Tuning a minibinder against an archaeal Lrp/AsnC regulator

A phenylalanine projects from a β-strand in the middle of this site, with hydrophobic neighbours close by and charged residues around the rim. It belongs to the target, an Lrp/AsnC family transcriptional regulator from a Nitrososphaerota archaeon.

Target sequence: MSAQRKQKAFVLLKVEPGHERDVMNNLMEFDEVREVHIIPGEWDIIAVVEAEKGIVVSSDERVYDIVLDKIEKTKHVQDTNTMVSHFSKSK

Starting minibinder, 87 residues: DRIERFYERLMKLLMELLDELGYDEEELEEIESIFEQLFRLVLKANSLEAVYLLMKIMARVFVEDEEDAEEVLERFKEELEREEDKQ

This is the structural model for those sequences.
């Protein structure tokens, strides 16, 4: 009935000055990266990452970890800070 | 604090819409918690524009229907203009 909500992560990035657009373009090449925005302040970029739910928790976690690792290793990325939405239901 | 109050008003608009769209209590609490964490990191910029940008990103992410998202984004824009007119 209701659509299953996708797991989302918000990744804040610090990048080498002058390379904000280069990093933005590189991040958009990842299928899981839905949006990338240049922002003012201490952090330079926020990226929205979505992964589909409906697979075993460990499988979802592994896919998520792989994408975040790729983001961290992107050229000119100096630091990241990630917040994950799980929409978990506890019993 | 003017920036914090602006954030609180935009958050209220978004949370009301998400509630109407069928997000349950646990989902709303998690979404609000994520926004608060992001807000604290972004607030160091101390600008209405930074708050507005953050709220636009969050609305587009969580309000999946494009038409509904545009409606709340217009209300955000109205609140920003109202705050700017106070100067």

The binder lays helices 2 and 3 across that phenylalanine, target F10, and the surrounding strands and loops. All structures and binding effects here are computed, and would need testing in the laboratory. Each variant is built on and compared with the reference, the best design so far. Changes always refer to the binder.

Q: Can L41→E + V61→A be regarded as beneficial for engaging the target?

A: Yes, a benefit is predicted, and this variant becomes the reference. On helix 2, E41 keeps the leucine's contact with target L12 and adds packing and a hydrogen bond to target W43. On helix 3, A61 gives up target V48, but its backbone hydrogen-bonds to target K8. The new bonds may outweigh repulsion between E41 and target E42.

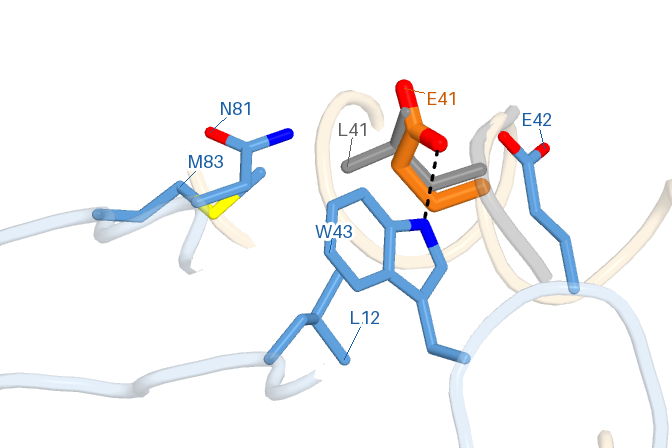
L41→E, with the old side chain gray, the new one orange, and target residues including L12, E42 and W43 blue. Here and below, any dashes link polar atoms that lie close in one sampled model; the description keeps to bonds found in a majority of the models.

Q: Does Y23→F + L53→I + I57→A + K86→A make the binder stick better?

A: No, predicted binding stays roughly where it was, and the reference stands. On helix 3, I53 adds target I39, while A57 loses the isoleucine's packing against target F10 and H37, so gain and loss may cancel. Loop position 23 still meets target R5, and position 86 makes no lasting contact.

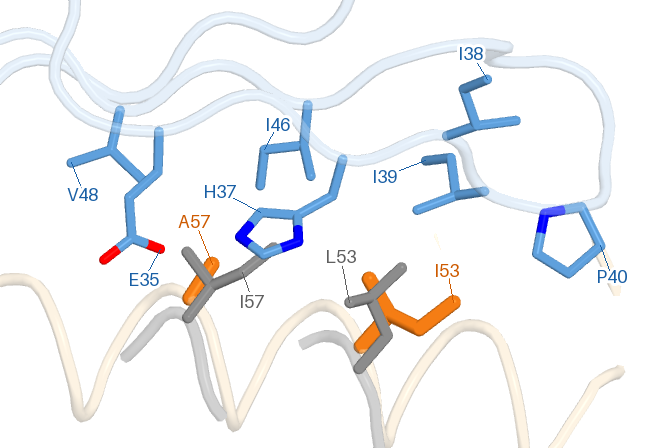
L53→I + I57→A beside target E35, H37, I39 and V48.

Q: How does Y23→F + L38→V + Y52→F + L54→V alter recognition of the target?

A: Modelled recognition improves, making this the new reference. V38 keeps target M83 but lets go of F10 and L12. F23 and V54 only graze the target, and F52 stays clear. Binder I34 gains target M83 and V84, so smaller side chains may let the helices settle, but the contacts do not clearly explain the gain.

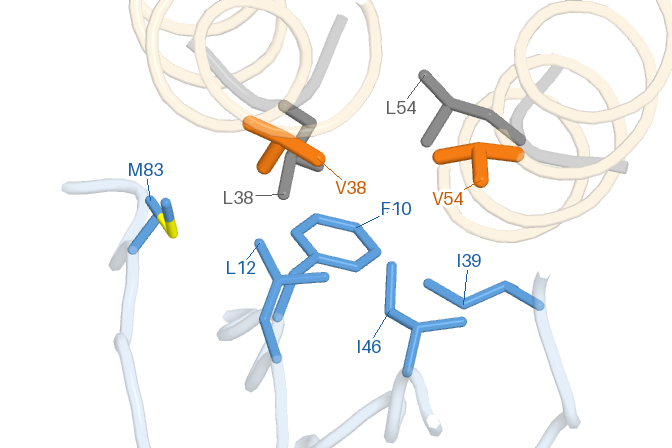
L38→V + L54→V facing target F10, L12, I39, I46 and M83.

Q: Is E27→V + I57→S beneficial for engagement?

A: No, it is predicted to be highly detrimental. On helix 2, V27 still meets target F87 but cannot keep the glutamate's salt bridge to target R5. S57 replaces packing against target H37 with a hydrogen bond, perhaps a poor trade on a largely nonpolar surface. Either change could be responsible.

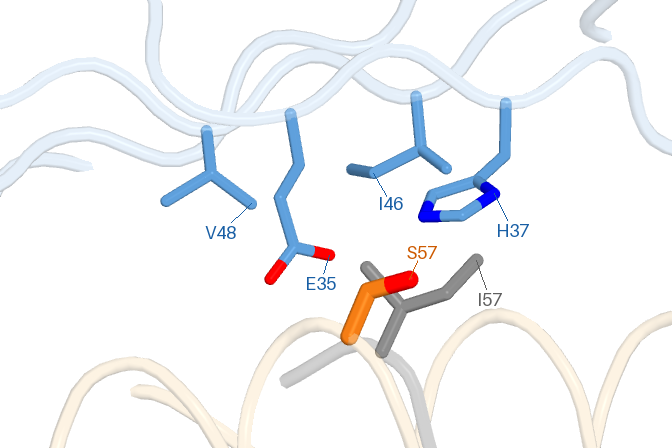
I57→S near target H37, I46 and V48.

Q: Would F23→M + E30→R + A50→F + F62→L help the binder stick?

A: No, computed binding is far worse, and the binder shifts. R30 loses the glutamate's hydrogen bond to the backbone of target H86, and L62 only brushes the area where the aromatic ring lay against target K8, F10 and F87. These losses probably outweigh M23 reaching target F87, while F50 simply keeps target P40.

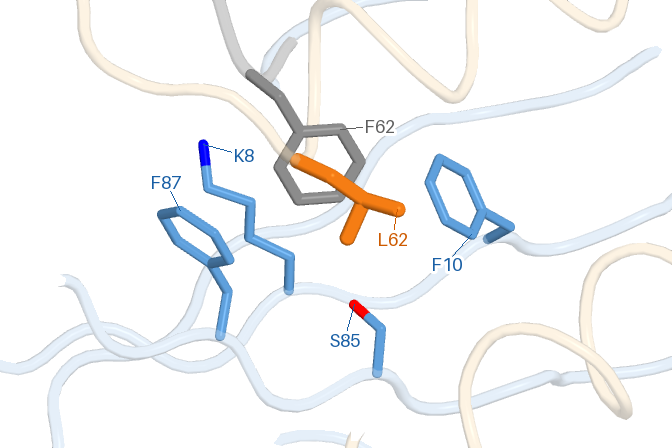
F62→L among target K8, F10, S85 and F87.

Q: What does E27→Q + E30→L + I34→M + L53→W do to recognition?

A: Predicted recognition worsens sharply. Replacing the glutamates removes the salt bridge to target R5 and the hydrogen bond to target H86. M34 loses target M83, and the bulky W53 leaves target I39 without finding another partner. The damage may be cumulative.

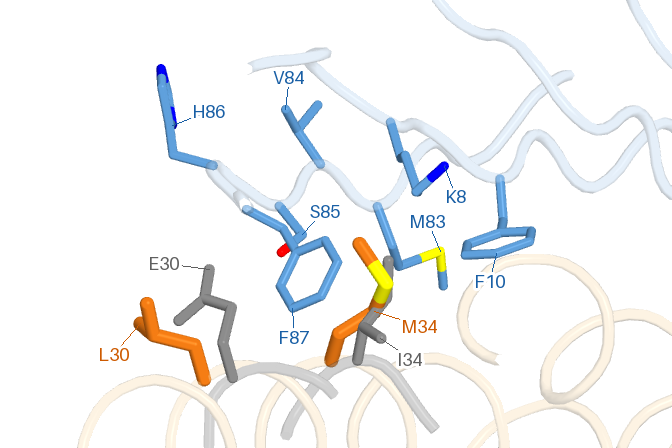
E30→L + I34→M alongside target F10 and M83 through F87.

Q: Can D19→K + E49→T be considered beneficial?

A: No, it is computed to be inconsequential, and the reference is kept. Neither position 19 on helix 1 nor position 49 on helix 3 holds a stable target contact before or after, which likely explains why their charges matter little.

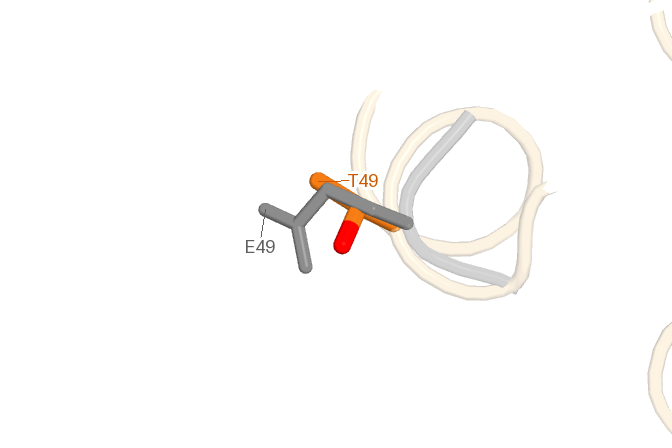
E49→T, with no target residue near enough to draw.

Q: Does the binder stick better with I31→V + V38→L + I57→L + M58→V?

A: No, binding is expected to be much worse. L38 and L57 both reach more target residues, while V31 and V58 keep target F87 and F10 respectively. Binder I34 loses target V84, however, and binder L53 loses target I39. The reshaped surface may fit less well, though the contacts hardly explain so large a drop.

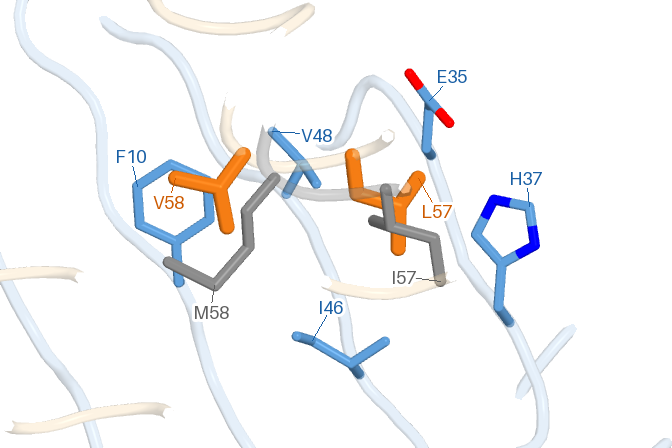
I57→L + M58→V against target F10, E35, H37, I46 and V48.

Q: How does I31→L + A50→E + V54→I + E64→K affect recognition?

A: Recognition worsens greatly in the model. The binder moves, with loop residue K64 reaching target S90 and K91 and binder E27 losing its salt bridge to target R5. L31 and I54 rest on target F87 and I39. Binder E50 puts a charge against nonpolar target P40, a possible cost that is not isolated here.

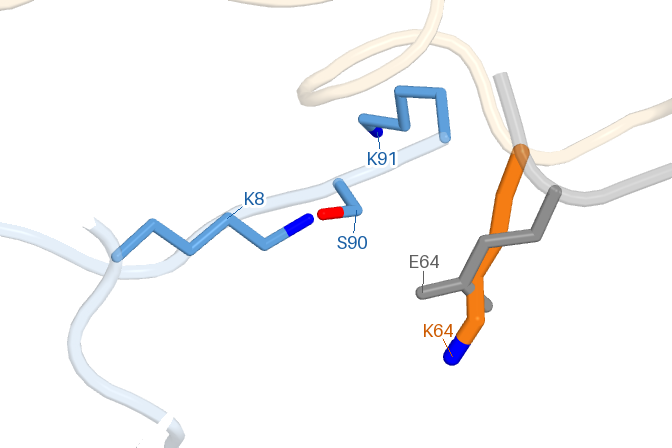
E64→K with target K8, S90 and K91.

Q: Does engagement benefit from F23→D + F62→D?

A: No, the predicted effect is severely detrimental, and the binder cannot be placed reliably. In the reference, F23 only skims target R5, whereas F62 lies against target K8, F10 and F87. Putting a carboxylate among those rings is plausibly the larger problem.

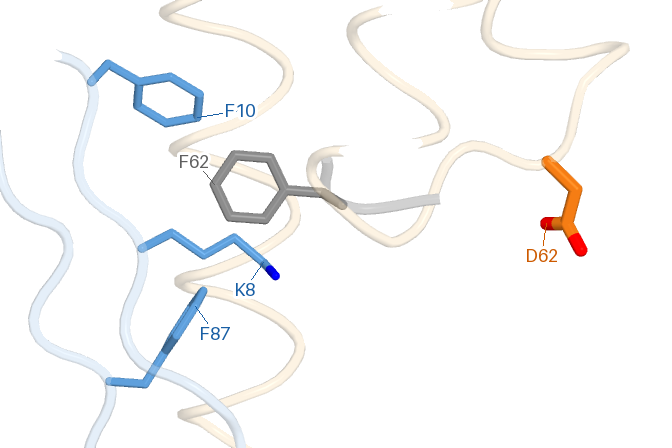
F62→D overlaid on the reference pose, near target K8, F10 and F87.

Q: Does E27→H + E64→K give the binder a better hold?

A: No, modelled binding stays about level, so the reference remains. H27 loses the salt bridge to target R5, and packing around target F87 thins. K64 forms a salt bridge with target E50, although it sits near the positive target K8. One bridge may offset the other, or the first may be dispensable.

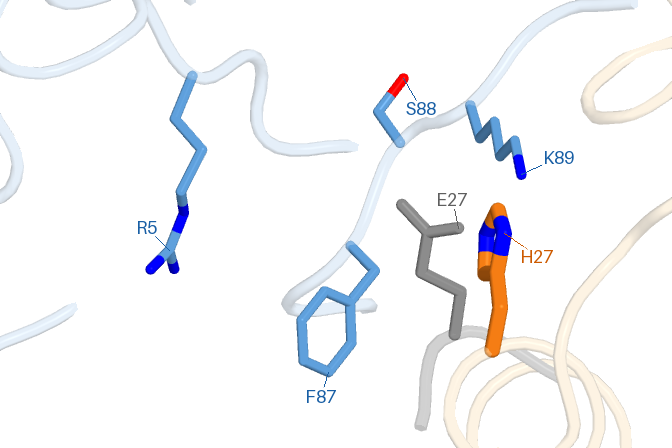
E27→H beside target R5 and F87.

Q: How does recognition respond to E27→F + E41→D + A45→L + L53→Q?

A: It is predicted to worsen markedly, with a shifted pose. F27 cannot pair with target R5, the shorter D41 keeps its hydrogen bond to target W43 but loses packing there and on target L12, and polar Q53 leaves target I39. Closer contact of L45 with target P40 and G41 apparently does not compensate.

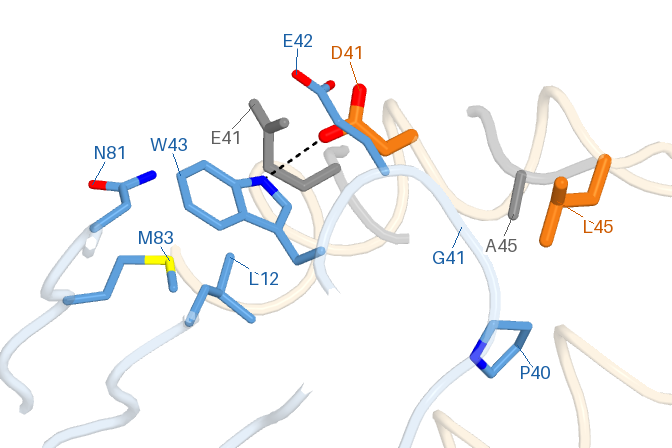
E41→D + A45→L near target L12, P40, G41 and W43.

Q: Can E30→W + A50→I + V54→F + M58→Y be regarded as beneficial?

A: No, it is computed to be strongly detrimental, and no dependable pose emerges. All four side chains grow at positions that already face the target, near its H86, P40, I39 and F10 respectively. Crowding is a reasonable inference.

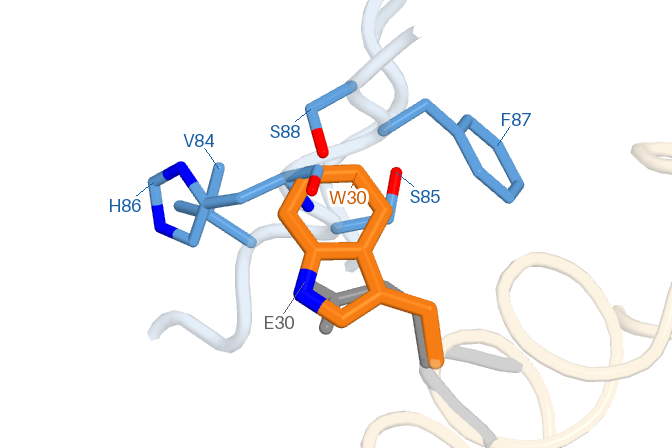
E30→W superimposed on the reference pose, by target S85, H86 and F87.

Q: Will D1→S + I31→V + I57→A + M58→V make the binder stick better?

A: No, predicted binding is worse. Position 1 has no stable contact, and the other three keep target F87, H37 and F10, so the contacts offer no clear cause. Both variants containing I31→V + M58→V lose ground, hinting that valine is too short at one or both positions.

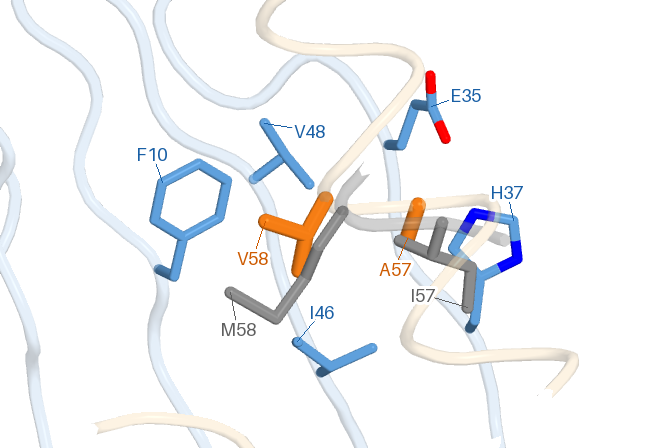
I57→A + M58→V opposite target F10 and H37.

Q: How does L53→I + I57→A alter recognition?

A: Computed recognition improves, and this variant becomes the reference. I53 holds target H37 as well as I39, while A57 withdraws to a light touch. Binder E49 and V54 now meet target P40 and I46, and binder R60 forms a salt bridge with target E35, suggesting that helix 3 seats better. The same pair brings no gain in the second variant, so its value seems to depend on the surrounding sequence.

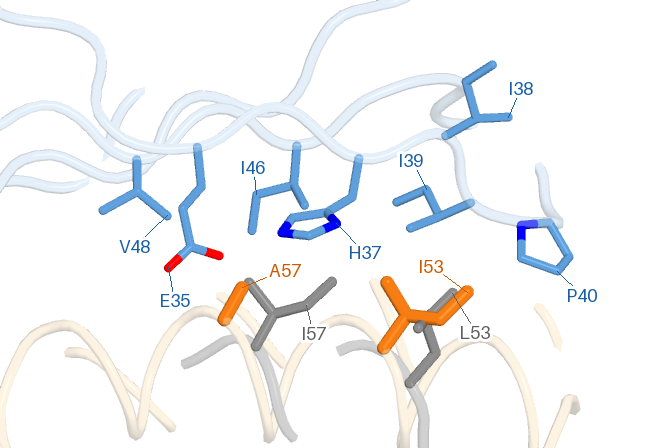
L53→I + I57→A over target E35, H37, I39 and P40.

Q: Is E27→Q + V54→Y of benefit to engagement?

A: No, it is expected to be very detrimental. Neutral Q27 keeps target F87 but loses the salt bridge to target R5. Y54 keeps target I46 but loses I39, and its ring may be too large for the space valine fills.

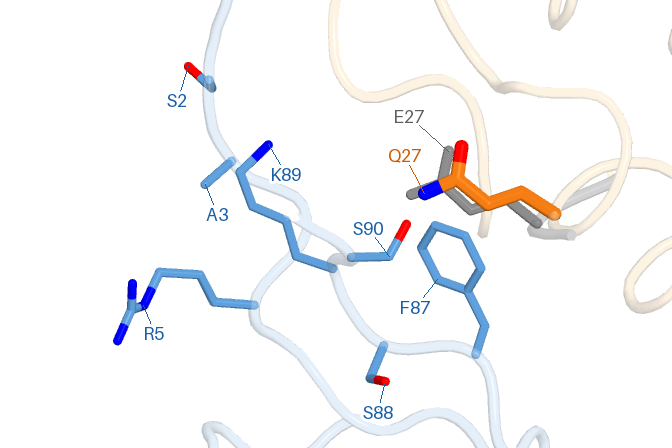
E27→Q near target R5, F87 and K89.

Q: Does I34→Y + A61→R improve the binder's grip?

A: No, predicted binding is far worse, with no trustworthy pose. In the reference, I34 nestles among target F10, M83, V84 and S85, and A61 sits against target F10. Either larger residue could clash, and arginine also brings positive charge toward target K8.

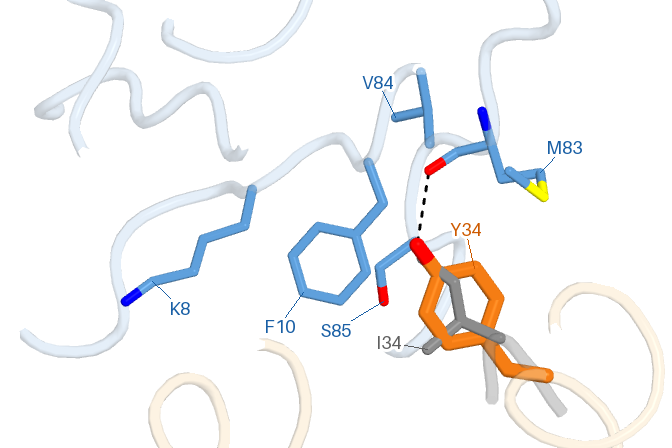
I34→Y placed on the reference pose, among target F10, M83, V84 and S85.

Q: What happens to recognition with E30→D + V38→L?

A: Modelled recognition is essentially unchanged, and the reference stays. D30 trades target F87 for contact with target S85 and a hydrogen bond to the target H86 backbone, so the shorter acid appears serviceable. L38 adds target F10 and L12 without a net gain.

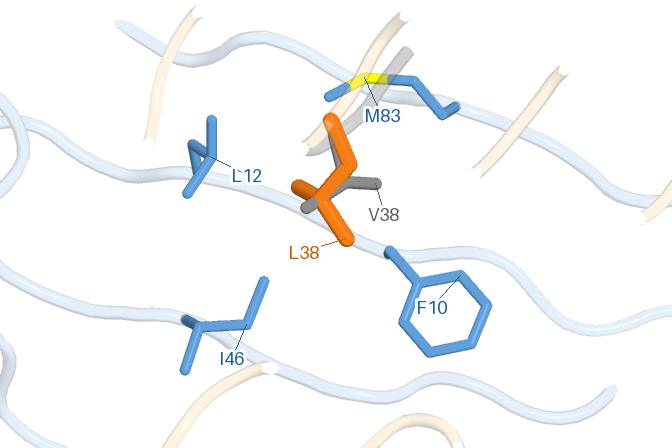
V38→L facing target F10, L12, I46 and M83.

Q: Can V38→L + E81→L be counted as beneficial?

A: No, it is predicted to be inconsequential and is not kept. L38 again adds target F10 and L12, while position 81 on helix 4 stays out of contact. This suggests that valine and leucine serve about equally at position 38.

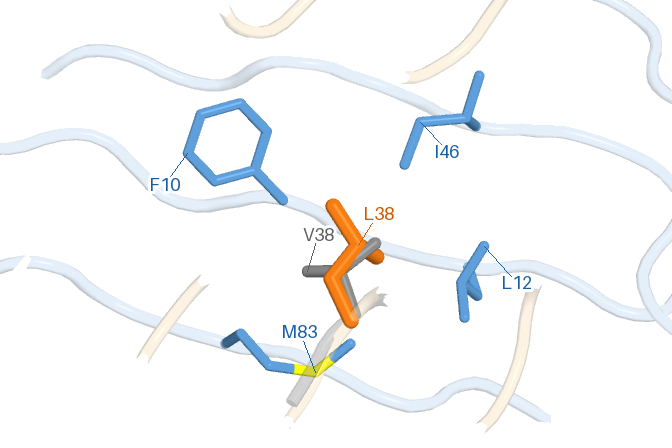
V38→L beside target F10, L12 and M83.

The best design overall carries Y23→F + L38→V + L41→E + Y52→F + L53→I + L54→V + I57→A + V61→A. It is predicted to bind far better than the start, and its interface is modelled with confidence.

Final sequence: DRIERFYERLMKLLMELLDELGFDEEELEEIESIFEQVFREVLKANSLEAVFIVMKAMARAFVEDEEDAEEVLERFKEELEREEDKQ

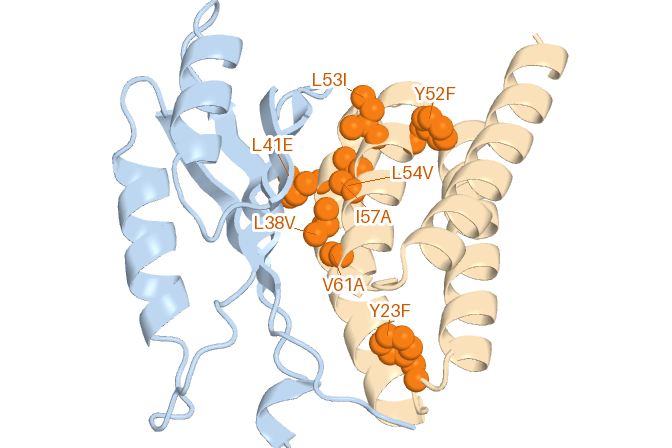
The final complex, with the target pale blue, the binder pale orange and side chains that differ from the start as orange spheres.

The predictions favor a hydrophobic centre around target F10, M83 and F87, supplied by binder I31, I34, M58 and an aromatic F62, with valine or leucine at 38. Along helix 3 they favor compact side chains: I53 and V54 over target H37, I39 and I46, with alanines at 50, 57 and 61. At the rim, they favor binder E41 against target L12 and W43, binder R60 opposite target E35, and an acid at 30 beside the target's S85 to F87 loop. Binder E27 opposite target R5 is the safest choice, although histidine is tolerated alongside E64→K.

Because the changes come in groups, the cautions are inferences too. The predictions argue against large aromatics at 34 and 54, arginine at 61, losing the ring at 62, polar residues at 53 and 57, and shortening 31 and 58 together. They favor a snug fit over simply touching more of the target.